The binder covers a largely helical surface of a PilT domain-containing protein. Two stretches of the target's chain, each with an adjoining loop, present nonpolar side chains interspersed with charged ones. The binder, an 83-residue minibinder, meets them mainly with its first and third helices.

Target sequence: MTALRFVDTNILIYAHDRDAGVKHDKAKRILTDLWNQKSGCLSVQVLQEFFVNVTKKIPQPLPAAVAREVVRTYLPWVKTGADGEMIIRASEIADAWQTSFWDGMIIAAAERSGASELLTEDMQSGQHIAVPGCNQPFCRIEHPFCRAAQAVQRRGCLLSLDSGSSPE

Starting binder sequence: MSIEELRKKLRILIFLFFFKGDSDEEIEDELIDFLEEVEELLEKLSEDSDEERKESLEEILKIARALIEYAEKRKAEKEKKEE

Here is the predicted structure of the unmutated complex.
Amino acid sequence: MTALRFVDTNILIYAHDRDAGVKHDKAKRILTDLWNQKSGCLSVQVLQEFFVNVTKKIPQPLPAAVAREVVRTYLPWVKTGADGEMIIRASEIADAWQTSFWDGMIIAAAERSGASELLTEDMQSGQHIAVPGCNQPFCRIEHPFCRAAQAVQRRGCLLSLDSGSSPE
Amino acid sequence: MSIEELRKKLRILIFLFFFKGDSDEEIEDELIDFLEEVEELLEKLSEDSDEERKESLEEILKIARALIEYAEKRKAEKEKKEE
Repeated sequence: MTALRFVDTNILIYAHDRDAGVKHDKAKRILTDLWNQKSGCLSVQVLQEFFVNVTKKIPQPLPAAVAREVVRTYLPWVKTGADGEMIIRASEIADAWQTSFWDGMIIAAAERSGASELLTEDMQSGQHIAVPGCNQPFCRIEHPFCRAAQAVQRRGCLLSLDSGSSPE
Repeated sequence: MSIEELRKKLRILIFLFFFKGDSDEEIEDELIDFLEEVEELLEKLSEDSDEERKESLEEILKIARALIEYAEKRKAEKEKKEE
């Protein structure tokens, strides 16, 4: 069975934002590799956030008709749905990792999908997620846009941005 | 060519537009060729009309046109910034 790598929203956005510079180049390489290895997964929430961002918020918004076809392209990467138990699990994860509820939802979806890694800009790199009462081993968080030591320290700051986090 | 196959080809062209081309022009030419293929299929359909198939072809055509227009808009904006 291929080890699945869960893709967070920002990677999908950058891959479809040709004006994102280095982040676009890295995101498209990441997604190309995942397509070639048949190892990518994501959630409905990732696709929801993607659609809103690429049609409304990026500097050159995509036509909605084009964005819908991109969503259709990635539907096979959705391995699990959301339900009420995922909300509970997401809240427990958010408490344990001191993240936003919405980041907790992403992590919960990655966990339920059986992913071994979570690819994201917005969470600490290299973490293994293990939560009490979970029958899945853990989901590793990777930050694919980080540079060496400097990027690792800035990653802690990035967890407070655009992922729905609300730091005081 | 079936609707499913045409839609799959469209999604491949969208993928190539974002992921493989260094120039929008190469993919735009392929999109124009694809658009002409779909227009030809629409013309043939008028005699043996299947309303659902016609609507699907029109939708595919609309999406292809939207991507071509997006590519043209991006080129115009890049030229403006380079001035």

All structures here are models, and each effect on binding comes from a computed interface score rather than an experiment. Every variant is built on the running best and compared with it, and mutations always refer to the binder.

Arg74Lys leaves the score about level. In helix 3, the arginine forms a salt bridge with target Asp19 while lying against the like-charged target Arg18. Lysine keeps the bridge and trades the Arg18 contact for a hydrogen bond to target Gln60, so either positive side chain seems to serve. The starting design remains the running best.

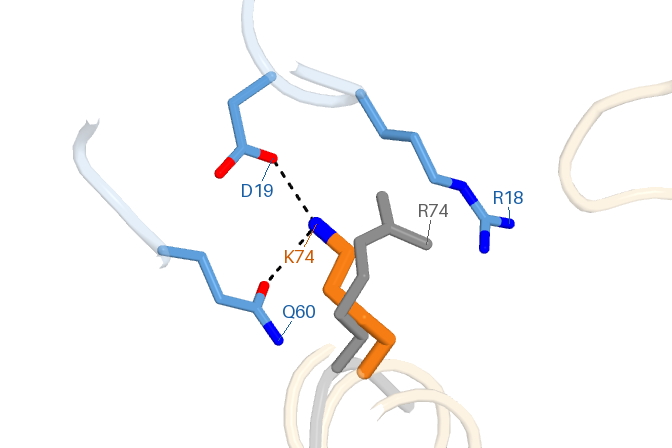
Arg74Lys near target Arg18, Asp19 and Gln60, with the old side chain gray, the new one orange and target residues blue. Each close-up shows one of several predicted models, with close polar atoms joined by dashes; a bond that most other predictions lack is treated as absent in the text.

Ile14Val with Tyr70Trp also makes no appreciable difference. In helix 1, the shorter valine leaves target Glu69 and only grazes target Val66 and Val70. Tryptophan rests on the target's Gln60, Leu62 and Pro63 as tyrosine does, adding a hydrogen bond to the backbone of Pro61. The two could be neutral or could offset each other, and neither is kept.

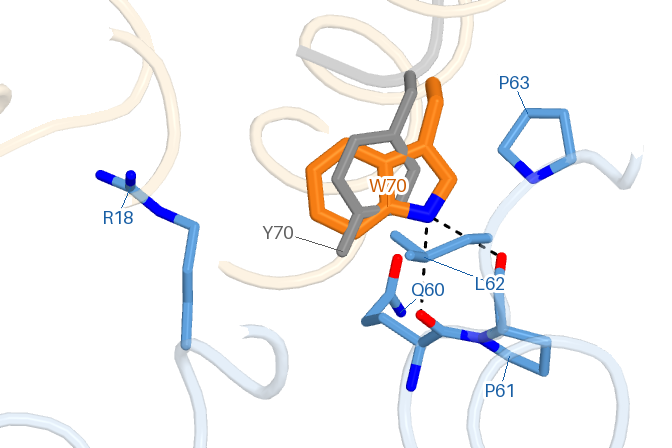
Tyr70Trp with target Arg18, Gln60, Pro61, Leu62 and Pro63.

The variant carrying Phe15Lys and Phe17Ser is expected to be a weaker binder. Lysine still lies against target Trp35, but replaces an aromatic ring with a flexible, charged chain. Serine retains the backbone hydrogen bond to target Arg18 without the ring's packing. Either change in helix 1 could be responsible, and both are dropped.

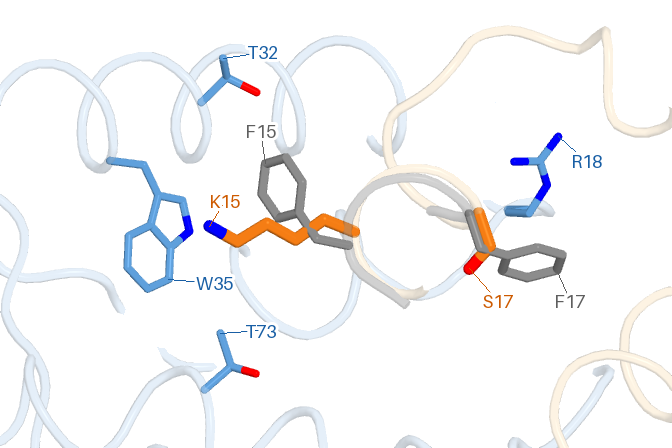
Phe17Ser and Phe15Lys with target Arg18, Thr32, Trp35 and Thr73.

Ile63Tyr plus Leu67Trp is inferior by the score and is discarded. Tyrosine adds target Ala65 to the existing contact with Glu69, and tryptophan stays on target Val66. Further along helix 3, binder Ala66 loses target Pro63, and binder Tyr70 loses its hydrogen bond to the target's Gln60 backbone. The added bulk may keep the helix from seating closely.

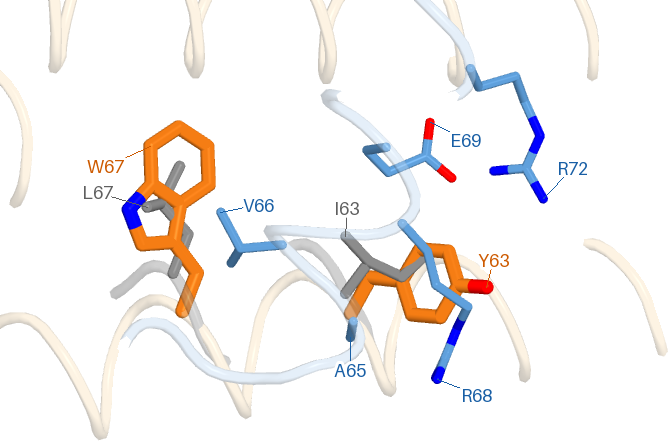
Ile63Tyr and Leu67Trp with target Ala65, Val66, Arg68, Glu69 and Arg72.

Phe19Pro is expected to give a much weaker binder. The phenylalanine nestles among the target's Ala15, His16, Lys28 and Leu31, whereas proline merely brushes target Arg18. Proline also lacks the backbone NH used in helical hydrogen bonding, so distortion of helix 1 may compound the lost packing. Phe19 stays in the running best.

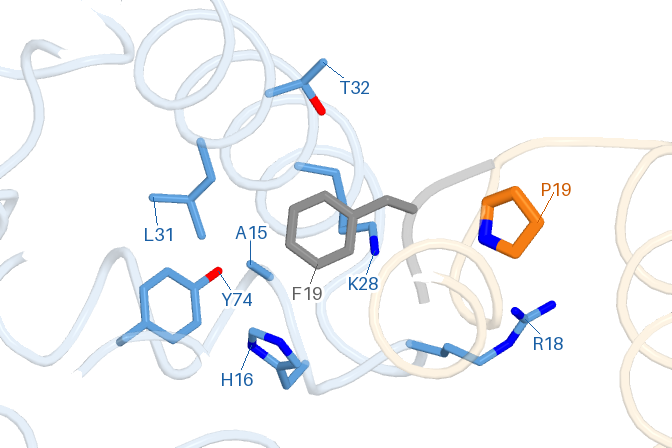
Phe19Pro with target Ala15, His16, Arg18, Lys28 and Leu31.

Phe19Met together with Ile63Val is superior by the score. Methionine reaches the same four target residues as phenylalanine, and valine still touches target Glu69. A flexible nonpolar chain might fit that niche more comfortably, but the unchanged contacts do not explain the gain or show which mutation earns it. This variant becomes the running best.

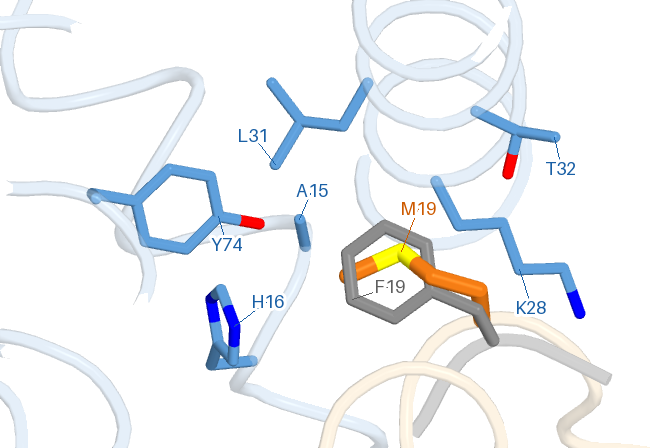
Phe19Met with target Ala15, His16, Lys28 and Leu31.

With Glu77Arg, the design is expected to be a stronger binder. The glutamate in helix 3 hydrogen-bonds to target Gln60. Arginine lies against that residue and forms a salt bridge with target Asp19, while binder Arg74 gains a hydrogen bond to the backbone of target Arg18. Reversing the charge near an acidic residue is the likely benefit, and Arg77 is carried forward.

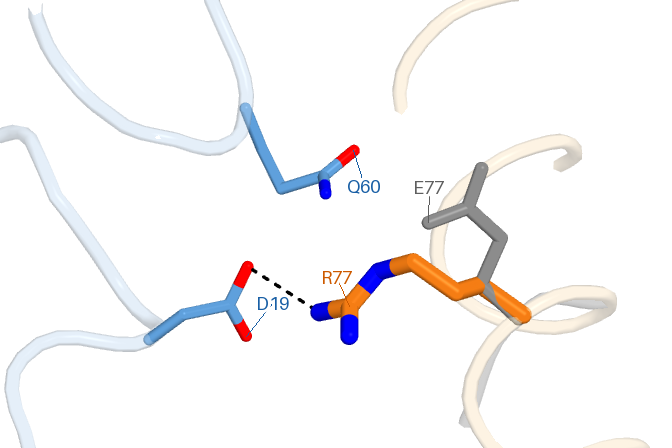
Glu77Arg with target Asp19 and Gln60.

Combining Phe15Leu and Phe18Pro yields a far inferior score. Leucine leaves target Trp35 for Thr73. Binder Phe18 spans the target's His16, Arg18, Leu62 and Val66, and of these proline keeps only Arg18, while also touching His24. Binder Met19 loses target Ala15 and Leu31 as well. A proline disturbing helix 1 is a plausible cause, though the leucine may contribute. Neither is retained.

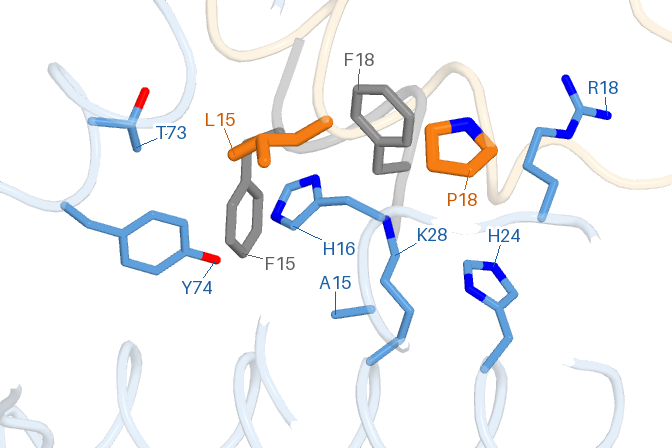
Phe18Pro and Phe15Leu with target Ala15, His16, Arg18, His24, Lys28 and Thr73.

Arg11Ala paired with Ala66Leu is expected to be a much weaker binder and is set aside. In helix 1, alanine gives up the salt bridge to target Glu69 and most of the packing on target Arg72 and Thr73. Leucine still meets target Pro63, but binder Tyr70 loses that contact and binder Phe18 loses target Val66. Lost reach at position 11, crowding at position 66, or both could account for the drop.

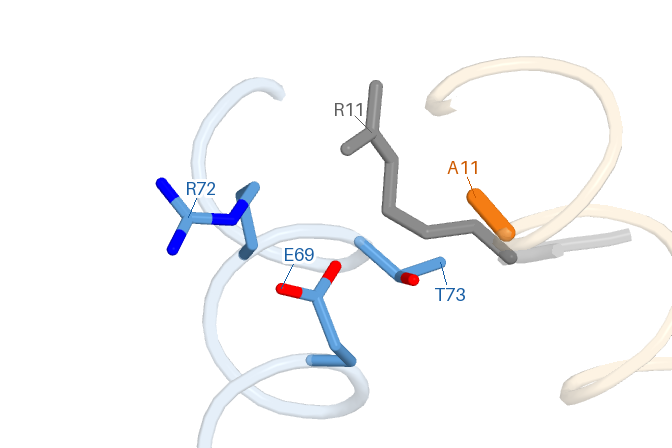
Arg11Ala with target Glu69, Arg72 and Thr73.

Phe17Tyr and Lys20Gln together give a superior score. Tyrosine preserves the packing on target Arg18, and the residue now makes both backbone and side-chain hydrogen bonds with it. Position 20 has no persistent target contact before or after, although nearby binder Asp22 gains a salt bridge to target Lys28. The new hydroxyl may help, as may removing a positive charge near this basic patch. Both mutations enter the running best.

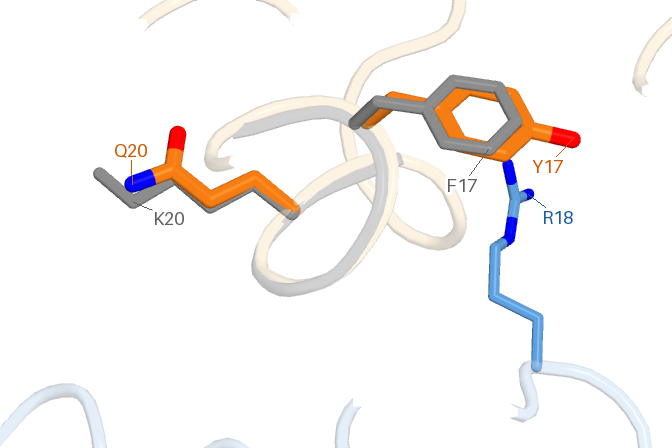
Phe17Tyr and Lys20Gln with target Arg18.

Phe15Lys with Arg77Tyr proves inferior by the score. Lysine again takes the ring's place against target Trp35. Tyrosine stays on target Gln60 but loses the hydrogen bond to it and the salt bridge to target Asp19. That loss fits the earlier benefit of Arg77, although the lysine could share the cost. The running best is unchanged.

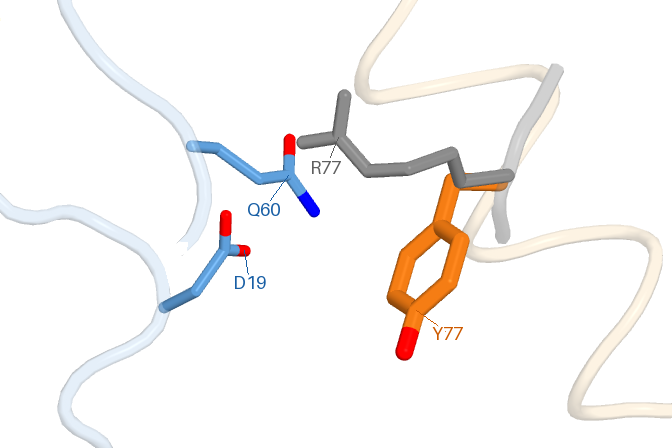
Arg77Tyr with target Asp19 and Gln60.

A much weaker binder is expected from Tyr17Ser, so it is not kept. Serine holds only the backbone hydrogen bond to target Arg18, and binder Phe18 and Gly21 also lose their contacts with that arginine. This single mutation suggests that a hydroxyl is not enough without the ring, whose flat face suits arginine's guanidinium group. It also makes serine a likely contributor to the decline with Phe15Lys and Phe17Ser.

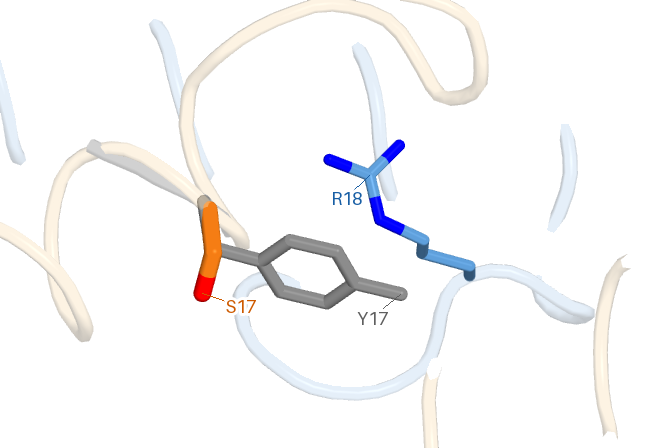
Tyr17Ser with target Arg18.

The score is essentially unchanged by Arg11Lys. Lysine keeps the packing on target Thr73 but loses both the salt bridge to target Glu69 and the contact with the like-charged target Arg72. Relief of repulsion may balance the lost attraction. The bridge thus looks dispensable, and its loss alone is unlikely to explain the result for Arg11Ala with Ala66Leu. Arg11 remains in place.

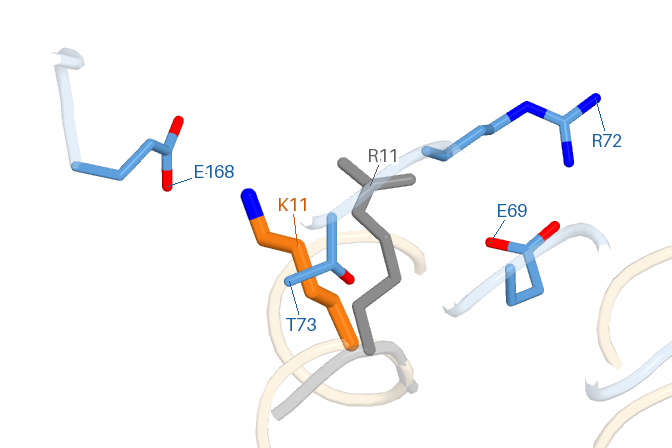
Arg11Lys with target Glu69, Arg72 and Thr73.

Phe18Trp is expected to make a weaker binder and is dropped. Tryptophan touches the target's His16, Arg18, Leu62 and Val66 just as phenylalanine does, exchanging a backbone hydrogen bond with His24 for a bond to the His16 backbone. Around it, binder Tyr17, Gly21 and Asp22 each lose a polar interaction with target Arg18. The larger ring may unsettle that network.

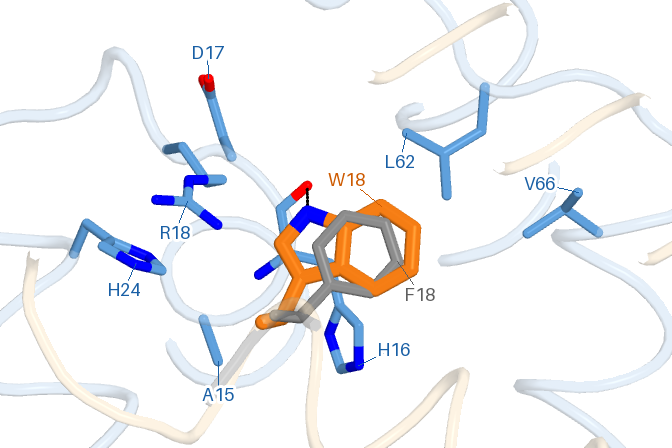
Phe18Trp with target His16, Arg18, His24, Leu62 and Val66.

Tyr70Ala scores on a par with the running best and does not replace it. Alanine keeps contact with target Pro63 but gives up target Leu62 and the hydrogen bond to the target's Gln60 backbone. Since the variant containing Tyr70Trp is also level, this ring appears to contribute little despite its contacts.

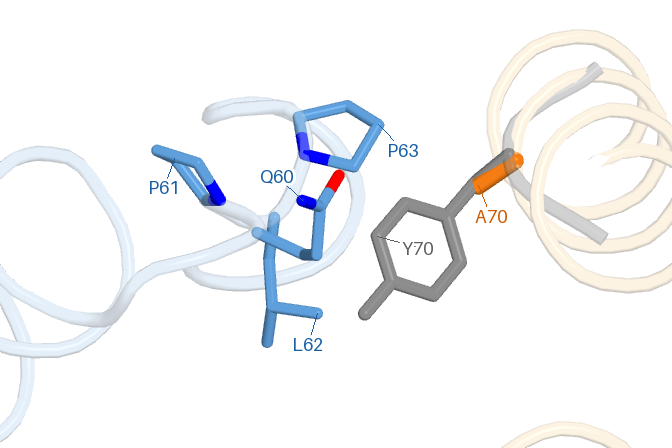
Tyr70Ala with target Gln60, Pro61, Leu62 and Pro63.

The best design overall carries Phe17Tyr, Phe19Met, Lys20Gln, Ile63Val and Glu77Arg. It is far superior to the start by the score, and its interface is modelled with confidence.

Final binder sequence: MSIEELRKKLRILIFLYFMQGDSDEEIEDELIDFLEEVEELLEKLSEDSDEERKESLEEILKVARALIEYAEKRKARKEKKEE

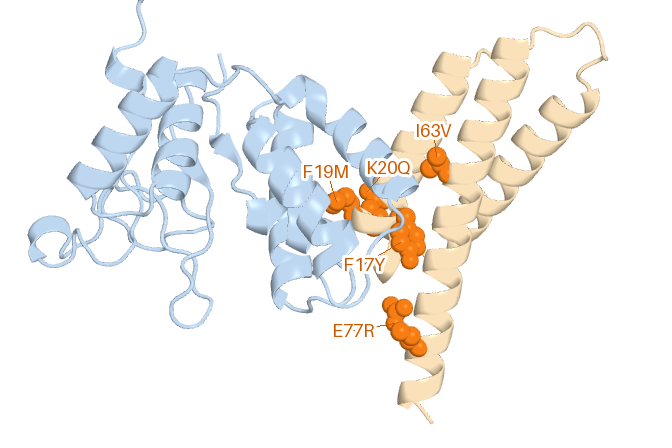
The final complex, with the target pale blue, the binder pale orange and side chains that differ from the start as orange spheres.

For this target, the predictions favor an interface carried by binder positions 17 to 19. Position 17 needs an aromatic ring against target Arg18, with tyrosine in the best design. Position 18 prefers phenylalanine to tryptophan between target His16, Leu62 and Val66. Position 19 suits a sizeable nonpolar chain, such as methionine, beside target Ala15, His16 and Lys28. On helix 3, the models favor positive charges facing target Asp19: arginine at 77 and either arginine or lysine at 74. Position 11 accepts either of those residues too, and position 70 is permissive.

The predictions argue against proline in this stretch of helix 1 and against serine at 17. On the less certain evidence of paired mutations, they also favor keeping phenylalanine at 15 against target Trp35, keeping a long side chain at 11, and avoiding extra bulk at 63, 66 and 67.